User: The target is the nascent polypeptide-associated complex protein of an unclassified Candidatus Bathyarchaeota archaeon: MPSGRDALRMMQKMGMDTKSLDDVHDVTIRTSDRKIIIEEPSVMSIAMQGQNMYQVTGGTIREETITSETKVTIPEEDVKMVAEQANVSMDEGKKALEGSGGDLAEAIVSLKKKV
The starting minibinder is: PTIKERLEAFIREVFGPEYPFEVKAKYDPKRNILTLIIIVNREEDLEIVQLAGNGFLLLLAKEGITNVRPEVRLRPN

Here is the predicted structure of the unmutated complex.
């Protein structure tokens, strides 16, 4: 009967690389309508033949609805700020703010992801 | 060979030809997800067999196969 150590050594010989990530405060998984936040998890990275995976274990899990502040009134001043900072049209700035629930910084960052 | 048969071969390579385990395949056509349930006899094997399943998943991902879910369970009774 092989030990867990023997099995791990065999997988490493077959090209598996595993690393425990230190000092992980949280892992956030964002979908179109919610965030899943895992606080203080144990995280291991697993790589094999150029493919990567992260295994998240434990932690305290909570969930936030991304659209919890949908249909908030978006001040025109905020739209203008986002459009100027991200160098986009007013319409684009408004849509980014609606998608971020009125968060100026998040809206600007989302619009600057061009590269 | 089938994805199930490839997993079985991978597990035997890692744990040896006499390692006792079983694999059951469950396909969900609605989500296009193939779940491969690896049944082991000892609770202490759950974590290390799961790691092996994850390694196999990465090999499949290299081939562009990303709709397979390995799951490890302890044999009941």
């Amino acid at each position: 009967m092989p030990s867990g150590r023997d099995a791990l050594r065999m997988m490493q010989k077959m090209g598996m690389d595993t690393k425990s990530l230190d000092d992980v405060h949280d892992v956030t998984i964002r979908t179109s309508d919610r965030k899943i936040i895992i606080e203080e998890p144990s995280v291991m990275s697993i790589a094999m033949q150029g493919q990567n995976m992260y295994q998240v274990t434990g932690g305290t899990i909570r969930e936030e609805t991304i659209t919890s502040e949908t249909k908030v009134t978006i001040p025109e001043e905020d739209v203008k700020m986002v459009a100027e900072q991200a160098n986009v049209s007013m319409d684009e700035g408004k849509k980014a703010l609606e998608g971020s629930g009125g968060d100026l910084a998040e809206a600007i960052v989302s619009l600057k992801k061009k590269v | 060979p089938t994805i199930k048969e490839r997993l079985e071969a991978f597990i035997r390579e890692v744990f040896g030809p006499e390692y006792p385990f079983e694999v059951k395949a469950k396909y969900d056509p609605k989500r296009n997800i193939l779940t491969l349930i690896i049944i082991v006899n000892r609770e202490e094997d759950l974590e290390i067999v799961q790691l092996a399943g994850n390694g196999f998943l990465l090999l499949l991902a290299k081939e562009g196969i990303t709709n397979v879910r390995p799951e490890v369970r302890l044999r009941p009774n």
Where do they meet?

Expert: Two binder helices cover a methionine-rich surface, including the target's helical Met11 and Met14 and its strand residues Ile46, Met48 and Met53. All structures and binding outcomes here are computed predictions, not measurements.

User: Claim: A52L/L59V and the parent sequence bind about equally. True or false?

Expert: False; the variant is predicted to bind worse. Binder position 52 still touches target Met11, and 59 still touches target Met48 and Gln49, so the contacts don't explain it. The parent sequence stays until a step beats it.

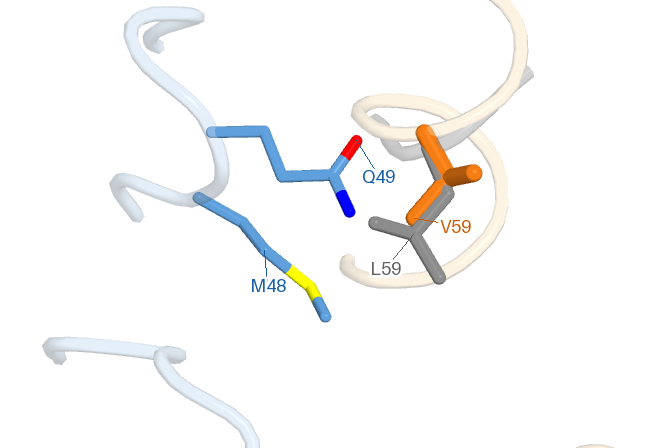
L59V beside target Met48 and Gln49, with the old side chain gray, the new one orange and target residues blue. Only one of the repeated predictions is pictured each time, with dashes for its possible hydrogen bonds; only those that persist from model to model count as bonds in the text.

User: L51Y/N54E: good idea or bad idea?

Expert: Bad idea; predicted binding drops. The bulkier Tyr51 trades target Met11, Met16 and Ile46 for Met44, while Glu54 loses asparagine's hydrogen bond to target Gln55. Either could be responsible.

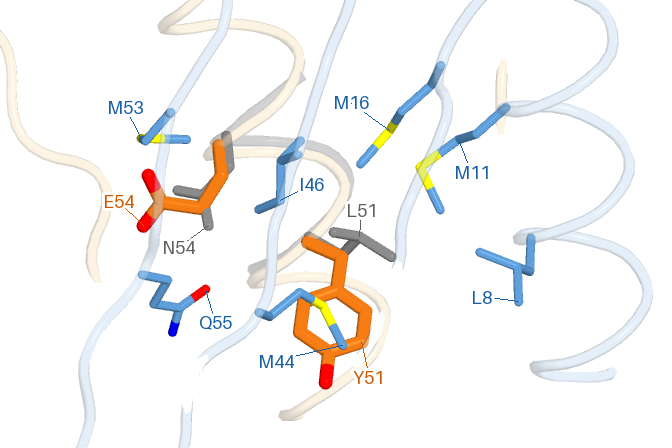
L51Y/N54E near target Met11, Met44, Ile46 and Gln55.

User: Would V14A/F15Y tighten or loosen the grip?

Expert: Neither, the predictions suggest, so the parent sequence stays. The smaller Ala14 keeps target Met11 but loses Ala7 and Met14. Tyr15 adds target Gly4, and binder Arg42 hydrogen-bonds to the backbone of target Pro2. Gains and losses may cancel.

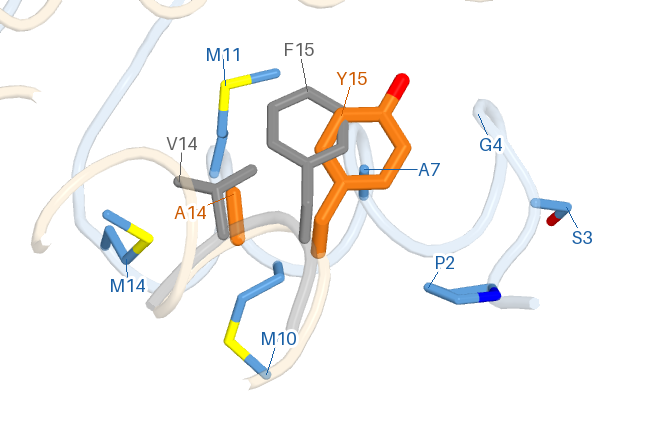
V14A/F15Y near target Pro2, Gly4, Ala7 and Met11.

User: How does K30R/N54P fare against the parent sequence?

Expert: Far worse in prediction, with no reliable placement on the target. Binder Lys30 has no stable contact to lose. Proline at 54 removes the amide that bonds to target Gln55 and probably disrupts the second helix.

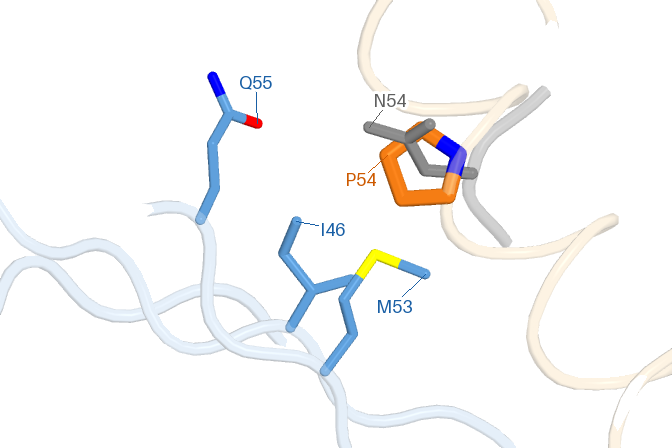
N54P near target Ile46, Met53 and Gln55.

User: State how V14N/N54I alters the interaction.

Expert: The modelled interaction is greatly diminished, and the binding geometry becomes uncertain. Asn14 is polar where valine meets target Ala7, Met11 and Met14, while isoleucine's side chain cannot hydrogen-bond to target Gln55. Both look mismatched.

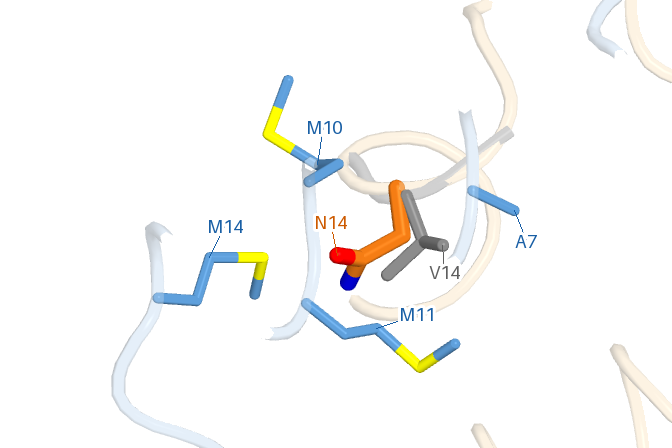
V14N, laid onto the earlier design's pose, near target Ala7, Met11 and Met14.

User: Does E13K/L58N improve or worsen binding?

Expert: It is predicted to worsen it. Binder position 13 touches target Met14 either way. Asn58 hydrogen-bonds to the backbone of target Ile46 and Gln51, but that probably cannot replace leucine's broad nonpolar packing across this patch.

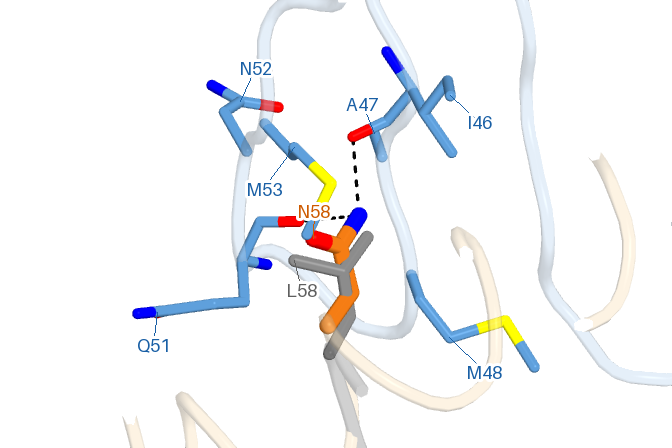
L58N near target Ile46, Met48, Gln51 and Met53.

User: Claim: I48H/A52Y binds about as well as the parent sequence. True or false?

Expert: False; predicted binding is far worse, and no trustworthy complex emerges. Binder Ile48 and Ala52 both lie against target Met11, with Ile48 also covering Gly4, Ala7 and Leu8. Two rings, one quite polar, may not fit against that helix.

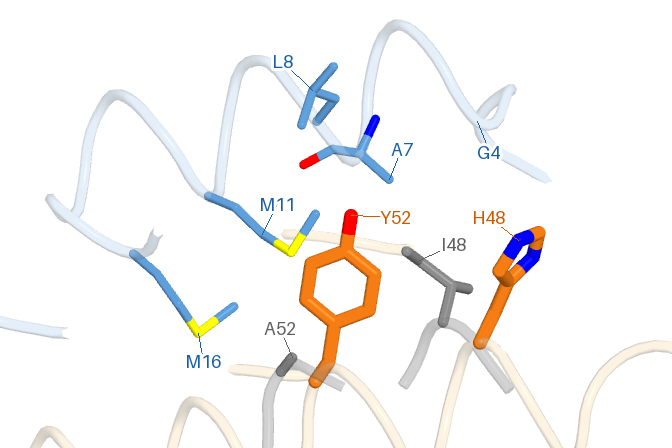
I48H/A52Y near target Ala7, Leu8 and Met11.

User: L51M/A61S: good or bad for binding?

Expert: Bad; computed affinity falls, although Ser61 gains a hydrogen bond to target Gln51. Binder Met51 keeps target Met16 but exchanges Met11 and Ile46 for Leu8 and Met44. Leucine's branched shape may fit better.

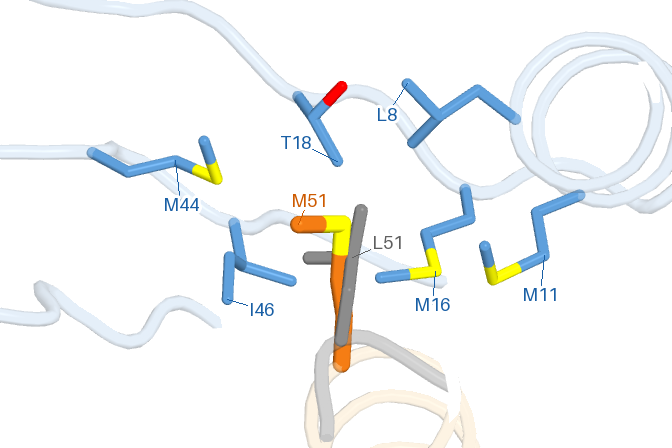
L51M near target Leu8, Met11, Met44 and Ile46.

User: Would E13K/Q50L tighten or loosen the hold?

Expert: Tighten it, by prediction, and this becomes the parent sequence. Lys13 still touches target Met14, while Leu50 rests against target Gln55, where glutamine has no lasting contact. Binder Glu47 also gains target Met44 and a hydrogen bond to Ser42, though some contacts elsewhere disappear. The second helix may sit better on the strands, but neither swap is tested alone.

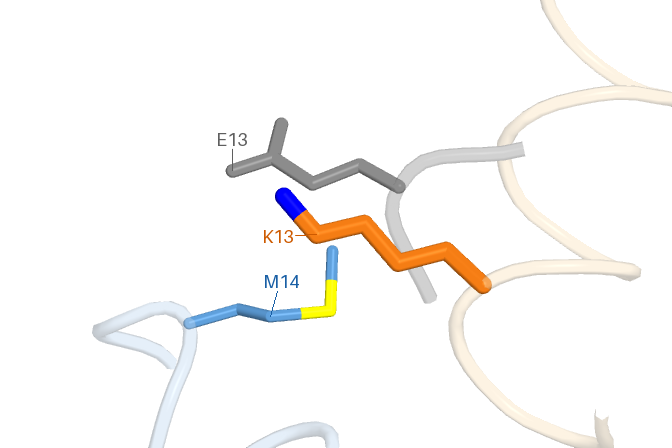
E13K beside target Met14.

User: Briefly, how does F15V/L51N fare?

Expert: It is expected to fare far worse. In the parent sequence, binder Phe15 covers target Pro2 and Ala7, and Leu51 lies against target Thr18, Met44, Ile46 and Gln55. The smaller valine and polar asparagine only graze the target, probably leaving both patches poorly filled.

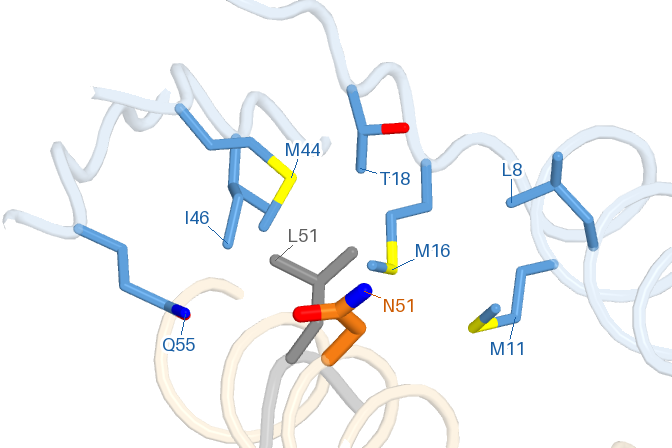
L51N near target Thr18, Met44, Ile46 and Gln55.

User: State what F15Y/L58F does to the interaction.

Expert: The predicted interaction is enhanced, and both swaps join the parent sequence. Leu58 by now reaches only target Ile46 and Met48; the broader Phe58 adds Gln51, Asn52 and Met53. Tyr15 keeps target Pro2 and Ala7, and binder Arg42 bonds to the Pro2 backbone, as with V14A/F15Y. Either swap could contribute.

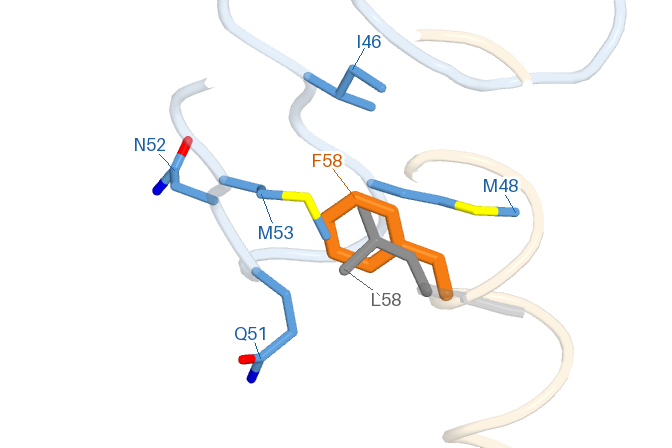
L58F near target Ile46, Met48, Gln51, Asn52 and Met53.

User: Can you tell me whether A52S/N54S improves or worsens binding?

Expert: It worsens predicted binding greatly. Binder position 52 only brushes target Met11, before and after. Ser54 keeps target Met53 but loses the hydrogen bond to Gln55, perhaps because serine is too short.

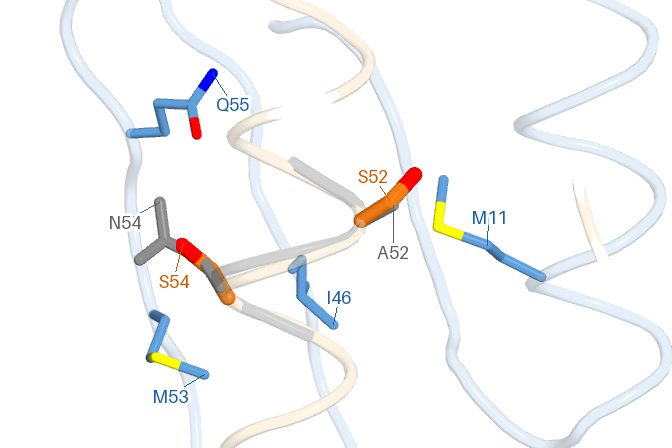
N54S/A52S near target Met11, Met53 and Gln55.

User: Claim: L50M/F58D and the parent sequence bind about equally. True or false?

Expert: False; the variant is predicted to bind far worse, without a dependable pose. Methionine is a mild substitute for Leu50 beside target Gln55. The likelier problem is Asp58, which puts a charge where the ring covers target Ile46, Met48 and Met53.

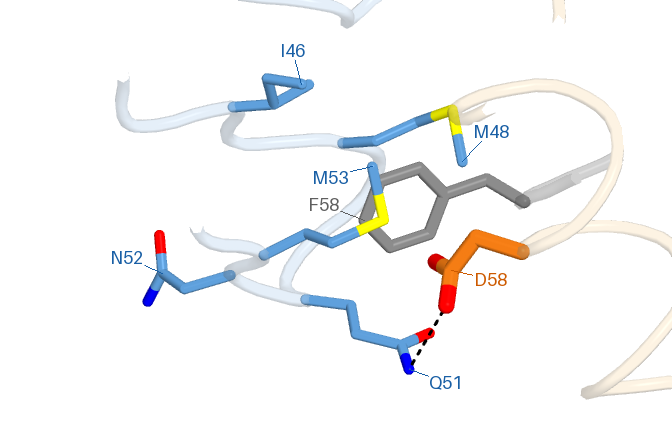
F58D near target Ile46, Met48 and Met53.

User: L50H/L51S: good idea or bad?

Expert: Bad; predicted binding drops sharply and the docking is unresolved. Both binder leucines touch target Gln55, and Leu51 also meets Met11, Thr18, Met44 and Ile46. Polar replacements probably strip out central hydrophobic packing.

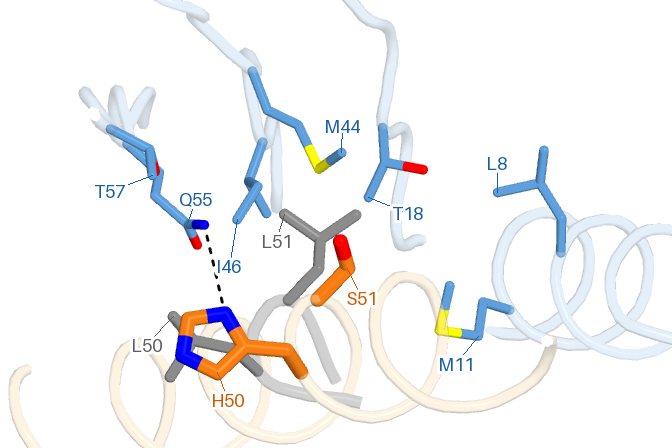
L51S/L50H near target Met11, Met44, Ile46 and Gln55.

User: Would E47T/N54F tighten or loosen the grip?

Expert: Loosen it greatly, according to the prediction, which gives no convincing arrangement. Threonine is probably too short for Glu47's hydrogen bonds to target Ser42 and Thr57, and phenylalanine cannot reproduce Asn54's bond to target Gln55.

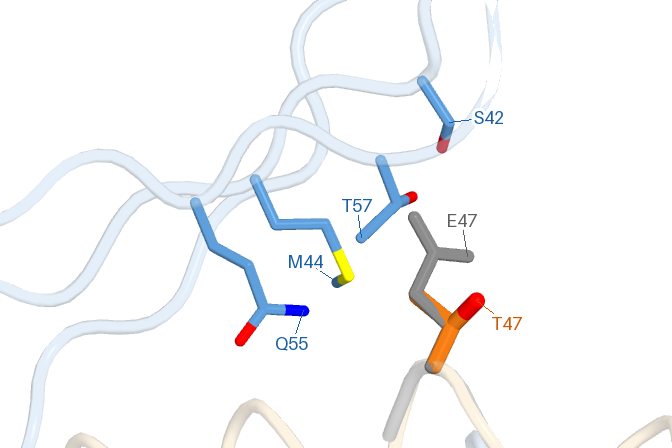
E47T, laid onto the earlier design's pose, near target Ser42, Gln55 and Thr57.

User: Could you describe how E47Q/F56R fares?

Expert: It fares worse in prediction. Gln47 retains glutamate's contacts, including the bonds to target Ser42 and Thr57, and position 56 still just skims target Met16. Binder Phe58 loses target Ile46, but the contacts offer little other explanation.

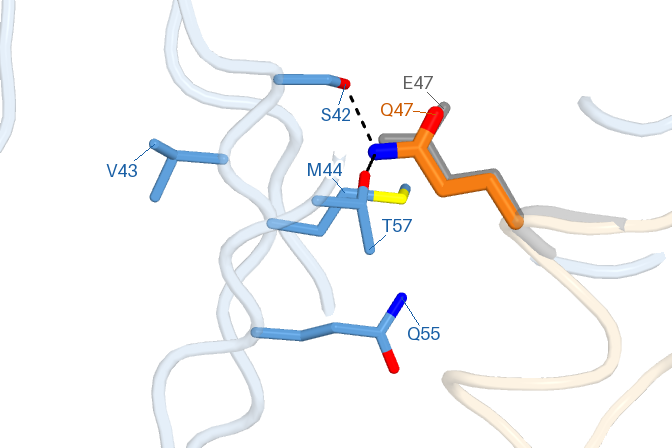
E47Q near target Ser42, Met44 and Thr57.

User: State how E47Q/L51M changes the interaction.

Expert: The computed interaction is greatly diminished. This time Gln47 loses its hydrogen bonds and keeps only target Met44, while binder Met51 retains most of leucine's contacts. Since Gln47 holds those bonds in the previous step, methionine may be shifting the helix.

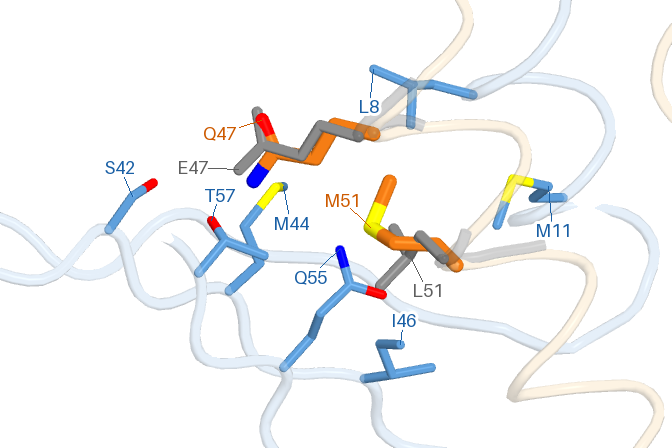
L51M/E47Q near target Ser42, Met44, Ile46 and Thr57.

User: Which design comes out best?

Expert: The one carrying E13K/F15Y/Q50L/L58F, predicted to bind far better than the start, with a confidently modelled interface: PTIKERLEAFIRKVYGPEYPFEVKAKYDPKRNILTLIIIVNREEDLEIVLLAGNGFLFLLAKEGITNVRPEVRLRPN

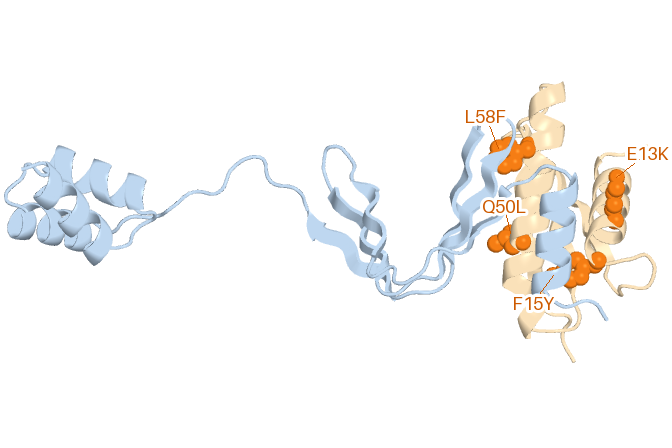
The final complex, with the target pale blue, the binder pale orange and side chains that differ from the start as orange spheres.

User: What does this target want from a binder?

Expert: The predictions favor a hydrophobic core with a few well-placed polar groups, though paired swaps leave individual contributions uncertain.

On the binder's second helix, they favor Leu51 against target Met11, Met44 and Ile46, Leu50 against Gln55, and a large nonpolar residue such as Phe58 over Ile46, Met48 and Met53. Binder Ile48 and a small Ala52 suit the face of the target's helix. Binder Glu47 supplies hydrogen bonds to target Ser42 and Thr57, and Asn54 supplies one to Gln55. On the first helix, a nonpolar residue at 14 and an aromatic at 15 cover target Met11, Ala7 and Pro2.

Avoid polar side chains at binder positions 14, 51 and 58, and bulk at 52. Every variant replacing Glu47, Leu51 or Asn54 is predicted to bind worse, even when the replacement is chemically similar.